The target is a Microbacterium protein containing the N-terminal domain of a PadR transcription regulator. The site is a mostly helical surface with exposed hydrophobic side chains, charged borders and a strand along one side.

Target sequence: MSVRLSLLAILDRGACYGSQLRAEYERRTGARVNVGQVYTTLERLERDGLVQGAGIDDEARVLWDLTDDGRAEARAWLSGASLVEGRDDVALKLALAVTLPGADVPGILSVQRDATRAALAEVDEELPDAVPAAIVRAARRERLEADLRWLDEVEELAAGAESFDLSEDRPRRGRPARSAV

The starting minibinder, 70 residues long: DRLYAQYIEDFDALLADTEGNPERQELLRRHRAELIELYDSGVSEAELRRRFDAMMAEYMALVKEQAAAQ

Here is the predicted structure of the unmutated complex.
């Protein structure tokens, strides 16, 4: 989940202190966020002109509020479809691995399957007590189950893949010999 | 979880993330010690929250100062 967009959406409801903003994020998304992540995000948002901070004279605290640009971005995000794909490390790793001579693709798949099953078991142990947490847990559970089905599809695709060496137009590196593990 | 325990974990995470920056670590250690004293003195949860926010504002100012010096 995007921390920066979530913080903008919360601030559209009103200005917040940093600890308040962190607490609102957690109760509205059901996800944990550490304070370093919140403040790093606020710094970037301020540098980008999306938020602004003001001191409160008697307390030396900073009250964070949206700029006009920040409000526009928050509202566009909430009202628009969210189809932005983040970097998918597993998909990119598997796509790369099938091209590498000697890579142990079945072993990589086995490790990923085991990790995915362990994560799913951990999610199944969660007992959310509010709707926001239940929404986030449901999405994570469905993603982990879909990942298991996707890994079965990758195994089938990998059976038809052919690895290849570096281009001959460039300096060549020695190709590793395949060994049994 | 209790607010105090959460703030201590926050300082410990920030200290781990700033191991290349002795100026930030010095400030974080001072703030952490102050938070412990406040908690032991029995301040309200609201006061603890207000003081933590002030600590983070000071930390943010240091971060901005260091970025500007670059």
């Amino acid at each position: 989940m995007s921390v920066r967009l979530s913080l903008l959406a919360i601030l559209d409801r009103g200005a917040c202190y940093g600890s308040q903003l962190r607490a609102e994020y957690e109760r509205r998304t059901g996800a944990r966020v550490n304070v370093g992540q919140v403040y790093t995000t606020l710094e970037r948002l301020e540098r980008d002109g999306l938020v602004q901070g003001a001191g409160i004279d008697d307390e030396a605290r900073v009250l964070w509020d949206l700029t006009d640009d920040g409000r526009a971005e928050a509202r566009a995000w909430l009202s628009g479809a969210s189809l932005v794909e983040g970097r998918d490390d597993v998909a990119l790793k598997l796509a790369l691995a099938v091209t590498l001579p000697g890579a142990d693709v079945p072993g990589i798949l086995s490790v990923q399957r085991d990790a995915t099953r362990a994560a799913l078991a951990e999610v199944d142990e969660e007992l959310p007590d509010a709707v926001p947490a239940a929404i986030v847990r449901a999405a994570r559970r469905e993603r982990l189950e879909a990942d298991l089905r996707w890994l079965d599809e990758v195994e089938e695709l990998a059976a038809g893949a052919e690895s290849f060496d570096l281009s001959e137009d460039r300096p060549r590196r020695g190709r590793p010999a395949r060994s049994a593990v | 979880d209790r607010l105090y325990a959460q703030y201590i974990e926050d300082f410990d995470a920030l200290l781990a993330d700033t191991e290349g920056n002795p100026e930030r670590q010095e400030l974080l250690r001072r703030h952490r010690a102050e938070l412990i004293e406040l908690y032991d003195s029995g301040v309200s949860e609201a006061e603890l929250r207000r003081r933590f926010d002030a600590m983070m504002a000071e930390y943010m100012a240091l971060v901005k100062e260091q970025a500007a010096a670059q």

Initially, binder Leu14, Phe52, Met56 and Met60 cover target Val35 and Tyr39, while binder Asp53 hydrogen-bonds to target Ser19. Binder Asp10, Arg50 and Lys64 form salt bridges with target Arg22, Glu59 and Glu46, respectively. Every structure and outcome here is a computed prediction, with nothing measured at the bench.

## Step 1: Q6R and V63Y

Q6R with V63Y likely makes a tighter binder than the starting design. Gln6 simply rests against target Arg22, whereas Arg6 adds a salt bridge to target Glu26 and a hydrogen bond to the Val33 backbone, despite nearby positive Arg22 and Arg32. Tyr63 brushes target Thr40 and Glu43, where valine had no lasting contact. Either could help, and the pair becomes the incumbent, the best design so far.

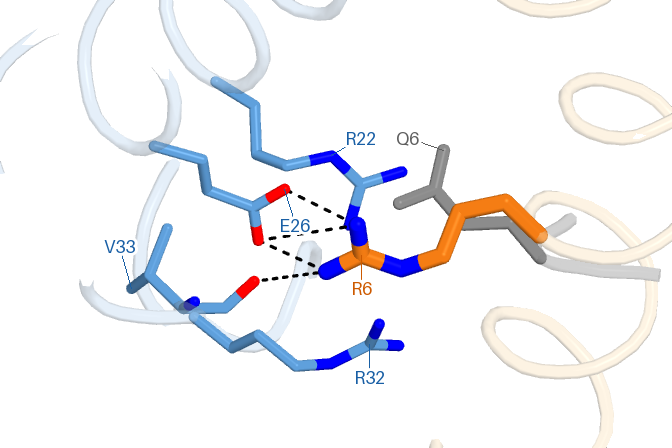
Q6R, with the old side chain gray, the new one orange, and target Arg22, Glu26, Arg32 and Val33 blue. In every panel, a dashed line is a polar contact in that particular model; the discussion ignores those that don't recur across predictions.

## Step 2: R50K and M56Q

So, R50K with M56Q versus the incumbent: the variant is predicted to bind more weakly. Lys50 loses arginine's salt bridge to target Glu59. Gln56 stays against target Tyr39 and gains hydrogen bonds to it and the Ser19 backbone, but these may not repay the cost of burying an amide. Neither substitution is kept.

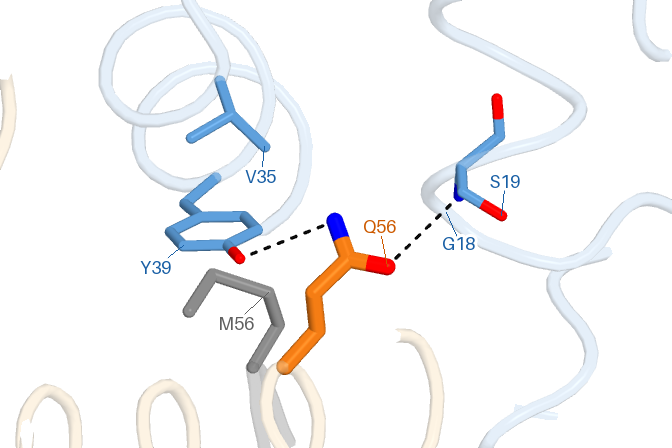
M56Q beside target Gly18, Ser19, Val35 and Tyr39.

## Step 3: R6F and R50A

The calculations indicate that R6F with R50A strongly disfavors complex formation. The variant cannot be placed reliably, so its contacts are unknown. Neither new side chain can replace the arginines' salt bridges to target Glu26 and Glu59, which is a plausible cause. The incumbent stays.

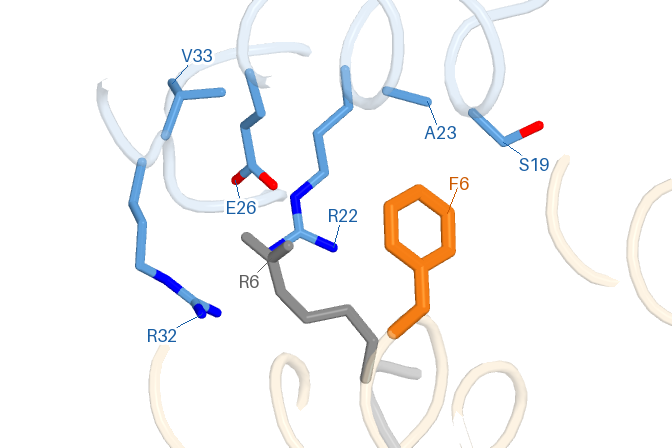
R6F with target Ser19, Arg22, Glu26, Arg32 and Val33.

## Step 4: A13Q and E47A

With A13Q and E47A, the modelled binder may well hold the target more avidly. Gln13 just reaches target Asn34, which alanine did not engage, and binder position 47 has no persistent contact either way. Such thin contacts hardly explain the gain, but both substitutions carry forward.

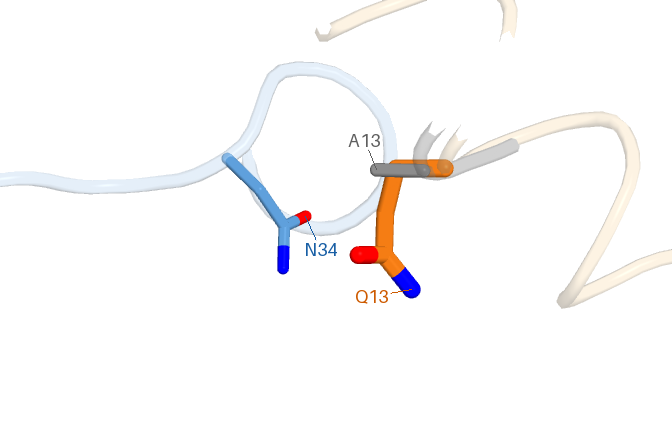
A13Q near target Asn34.

## Step 5: D10Y and A54G

D10Y with A54G likely makes a far looser binder, and the pair is dropped. No dependable binding arrangement emerges. Tyrosine cannot reproduce Asp10's salt bridge to target Arg22, while glycine removes the methyl group resting on target Ala60 and may destabilize the binder's third helix.

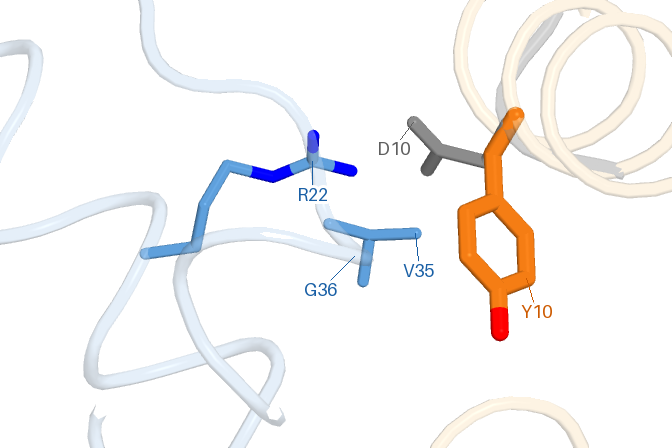
D10Y, with the variant overlaid on the earlier pose, beside target Arg22, Val35 and Gly36.

## Step 6: Y7F and A46D

Set against the incumbent, the variant with Y7F and A46D is predicted to bind more tightly, and it takes over. Phe7 grazes target Ser19 and Arg22 just as tyrosine did, and binder position 46 makes no regular contact before or after. The contacts leave this improvement unexplained.

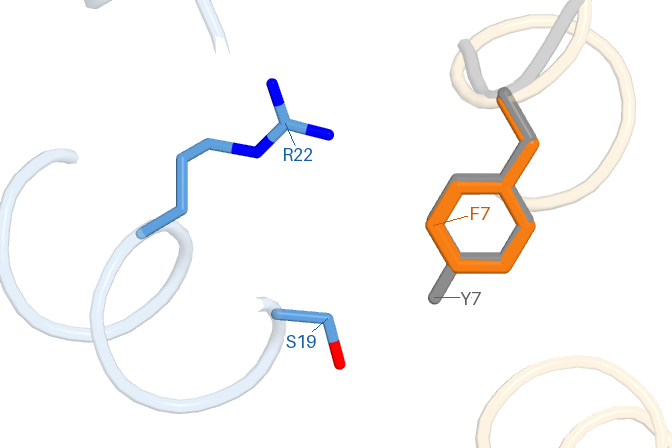
Y7F alongside target Ser19 and Arg22.

## Step 7: D53P and K64R

By calculation, D53P with K64R heavily disfavors the complex, leaving the incumbent in place. The binder's position becomes uncertain. Proline cannot supply Asp53's hydrogen bonds to target Ser19 and tends to disrupt helices. That looks more damaging than replacing Lys64, the partner of target Glu46, with another cation, although the effects are not separated.

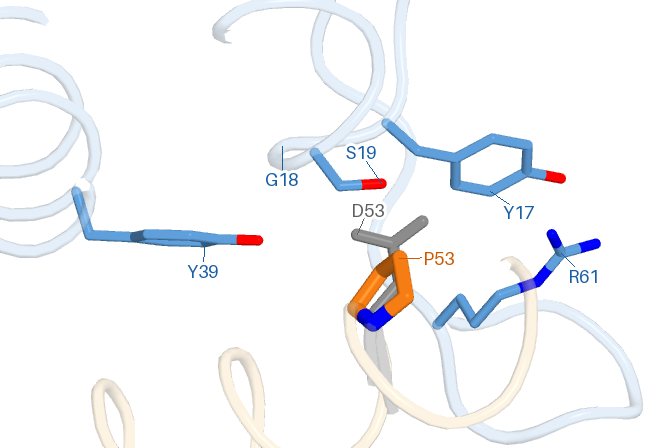
D53P, with the variant superposed on the earlier pose, among target Tyr17, Gly18, Ser19, Tyr39 and Arg61.

## Step 8: Y59W and A67E

With Y59W and A67E, the binder is expected to bind more avidly, and both are retained. Tyr59 had no stable contact, but the larger Trp59 lies against target Tyr39. Binder Met56 also picks up target Val35, and binder Met60 reaches target Leu42 and Trp64. Position 67 of the binder stays out of contact, so fuller hydrophobic packing seems the likeliest explanation.

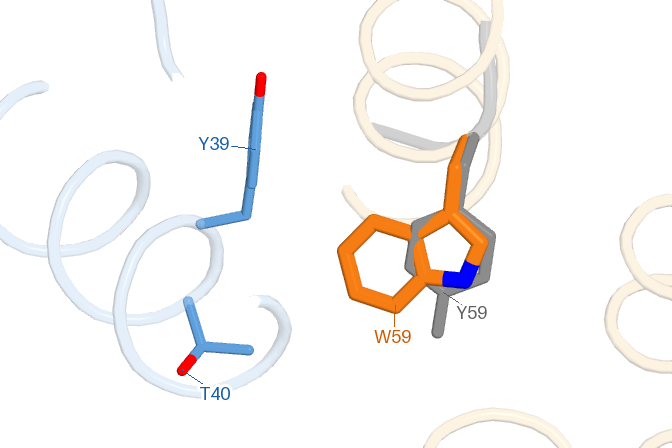
Y59W near target Tyr39 and Thr40, with the old binder overlaid on the new pose.

## Step 9: R2E and A47E

R2E with A47E likely leaves binding neither tighter nor looser, so the incumbent stands. Neither position engages the target consistently, before or after. Restoring binder Glu47 without evident cost hints that Gln13 mattered more in step 4, though R2E could mask an effect.

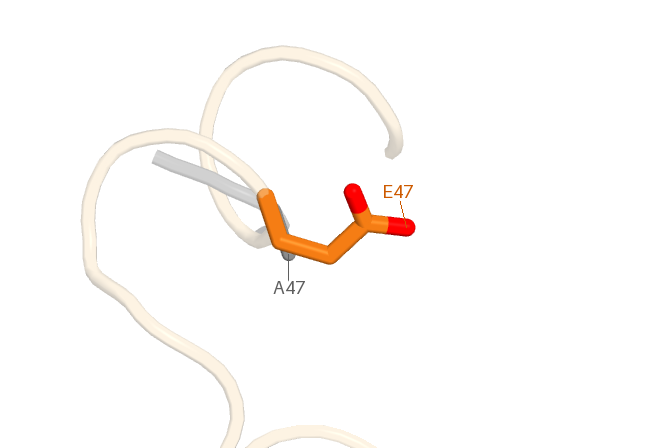
A47E, with no target residue near enough to draw.

## Step 10: M56W and M60W

So, M56W with M60W versus the incumbent: predicted binding is weaker. The tryptophans keep the methionines' partners, with Trp56 adding target Gly18 and Val38, and Trp60 adding target Glu46. New hydrogen bonds appear elsewhere, but binder Leu14 loses target Val35 and binder Tyr63 loses target Thr40. The added bulk may unseat neighboring side chains, and both methionines stay.

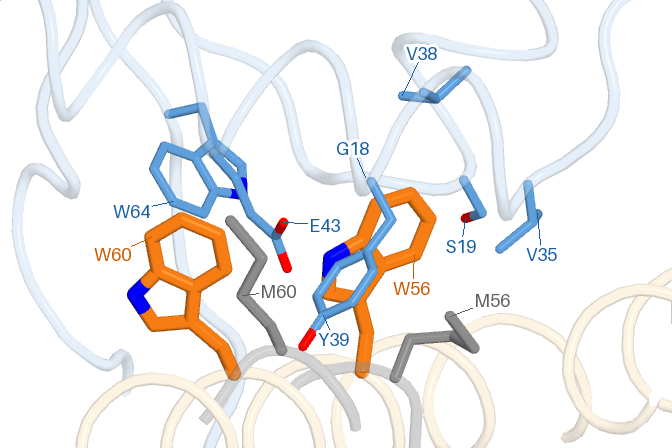
M56W and M60W among target Gly18, Val35, Val38, Tyr39, Glu43 and Trp64.

## Step 11: Q13M and A54S

The calculations indicate that Q13M with A54S disfavors association, so neither is adopted. Met13 meets target Asn34 more fully than glutamine did, and Ser54 retains alanine's contact with target Ala60. No lost contact explains the result. Perhaps methionine suits a polar neighbor less well, or serine's lower helix propensity is costly.

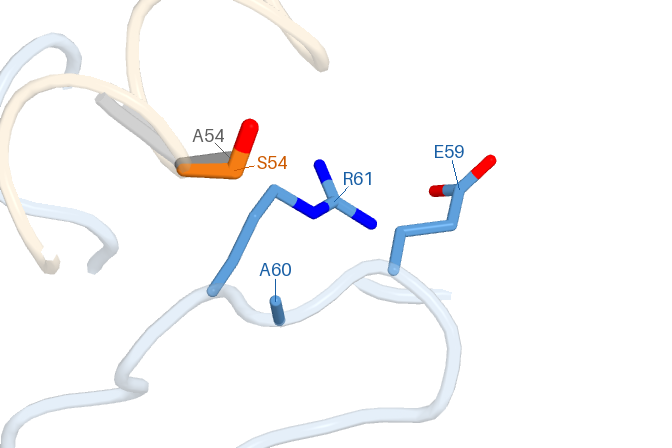
A54S next to target Glu59, Ala60 and Arg61.

## Step 12: R6P and A54L

With R6P and A54L, the modelled binder may well bind far less avidly. Pro6 gives up arginine's salt bridge and hydrogen bond, keeping only a glancing contact with target Arg22. Leu54 extends beyond target Ala60 to Arg61. The binder shifts, and its Met60 leaves target Tyr39. A distorted first helix or crowding at the target strand could be responsible, and the pair is discarded.

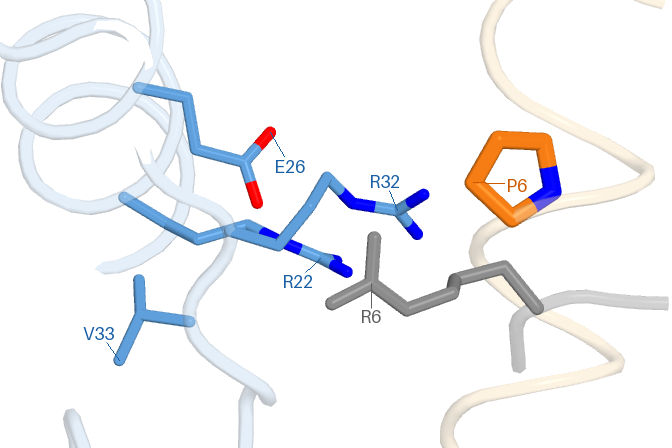
R6P with target Arg22, Glu26, Arg32 and Val33.

## Step 13: D53Y and Y63S

D53Y with Y63S likely makes a much looser binder than the incumbent, which remains. There is no trustworthy complex to inspect. A bulky ring probably cannot copy Asp53's hydrogen-bond geometry at target Ser19, and serine is probably too short to replace Tyr63 against target Thr40 and Glu43.

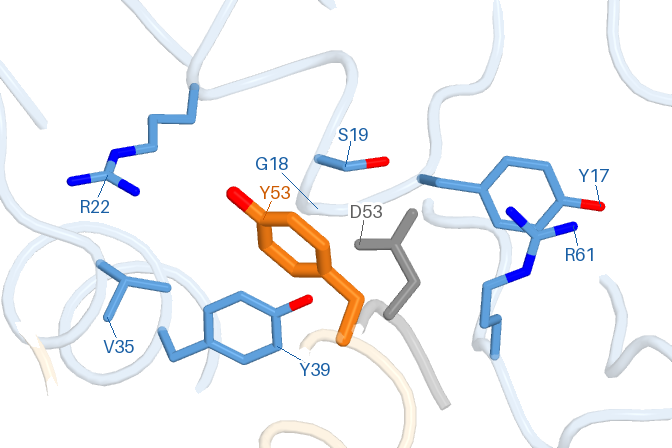
D53Y amid target Tyr17, Ser19, Arg22, Val35, Tyr39 and Arg61.

## Step 14: D53S and A54K

Compared with the incumbent, the D53S and A54K variant has far weaker computed binding and is set aside. Ser53 still hydrogen-bonds to target Ser19 but loses aspartate's bond to that residue's backbone. Lys54 contacts target Glu59 in place of Ala60. Both changes may loosen a close fit, and a new hydrogen bond from binder Asp17 to target Asn34 does not rescue it.

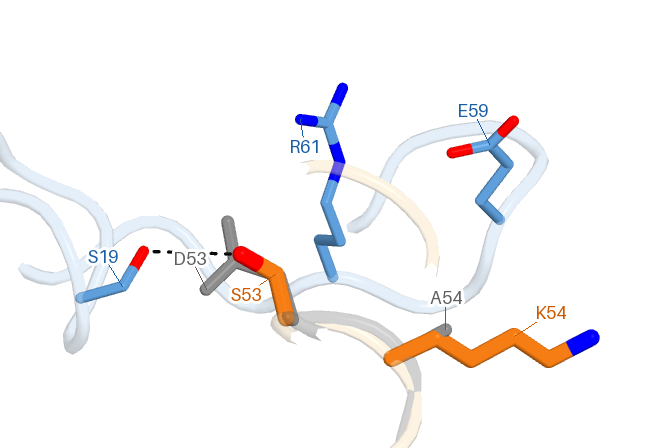
D53S and A54K by target Ser19, Glu59 and Arg61, with the old binder superposed on the new pose.

## Step 15: L14K and Y63H

In the calculations, L14K with Y63H sharply disfavors complex formation, so neither carries forward. Lys14 abandons leucine's contact with target Val35 and only skims Gly36 and Thr40. His63 hydrogen-bonds to target Glu43 but loses Thr40, while binder Glu67 gains a salt bridge to target Arg47. The new polar contacts apparently cannot make up for the lost packing.

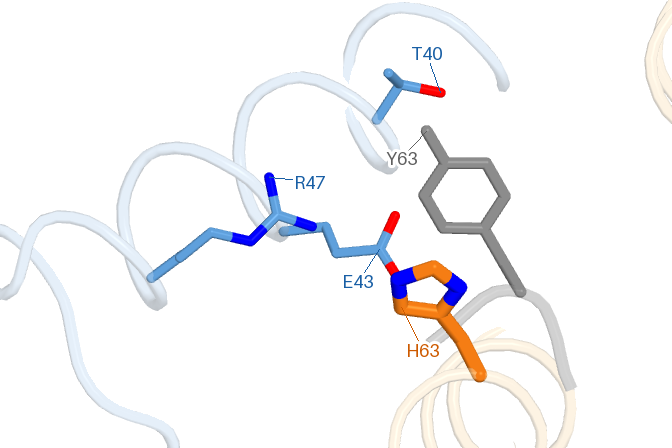
Y63H beside target Thr40, Glu43 and Arg47.

## Step 16: W59F and K64Y

With W59F and K64Y, the binder is expected to bind less avidly, and the incumbent holds. Phe59 no longer reaches target Tyr39, and the methionine contacts gained in step 8 disappear, consistent with tryptophan supporting that cluster. Tyr64 also trades lysine's salt bridge to target Glu46 for a hydrogen bond, so either substitution could contribute.

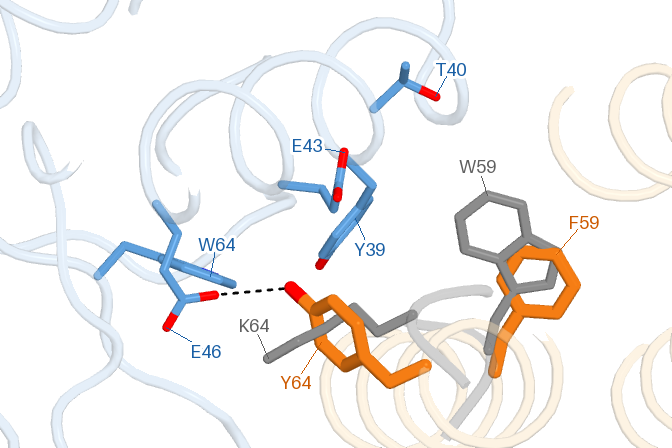
W59F and K64Y with target Tyr39, Thr40, Glu43, Glu46 and Trp64.

## The final design and what the target wants

The best design overall comes from step 8 and carries Q6R, Y7F, A13Q, A46D, E47A, Y59W, V63Y and A67E. It is predicted to bind far better than the starting design, with a confidently modelled interface.

Final sequence: DRLYARFIEDFDQLLADTEGNPERQELLRRHRAELIELYDSGVSEDALRRRFDAMMAEWMALYKEQEAAQ

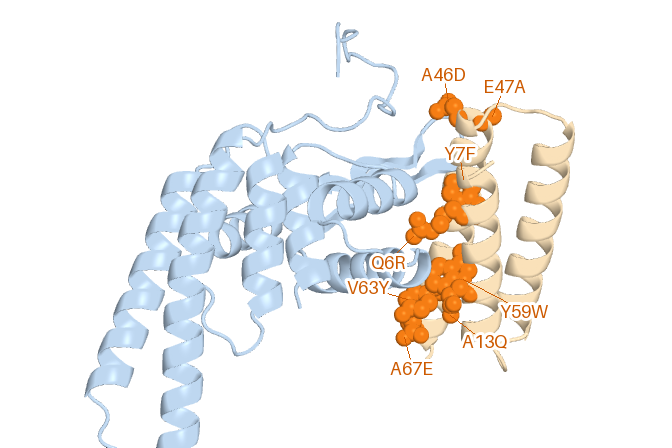
The final complex, with the target pale blue, the binder pale orange, and side chains that differ from the start as orange spheres.

Because substitutions come in pairs, preferences at single positions are inferences. The predictions favor a hydrophobic center: binder Leu14 and Phe52 on target Val35, flexible methionines at binder positions 56 and 60, and a large Trp59 against target Tyr39. Binder Tyr63 extends this surface over target Thr40 and Glu43.

Around that center, they favor matched charges, with binder Arg6, Glu9, Asp10, Arg50 and Lys64 facing target Glu26, Arg32, Arg22, Glu59 and Glu46, respectively. Binder position 53 appears to want aspartate for its hydrogen bonds to target Ser19, and position 54 a small, helix-friendly alanine against target Ala60.

The predictions argue against prolines in the contacting helices, removing salt bridges, putting polar side chains into the hydrophobic center, and replacing both central methionines with tryptophan. Here, extra contacts appear to help only when the existing packing and charge pairs survive.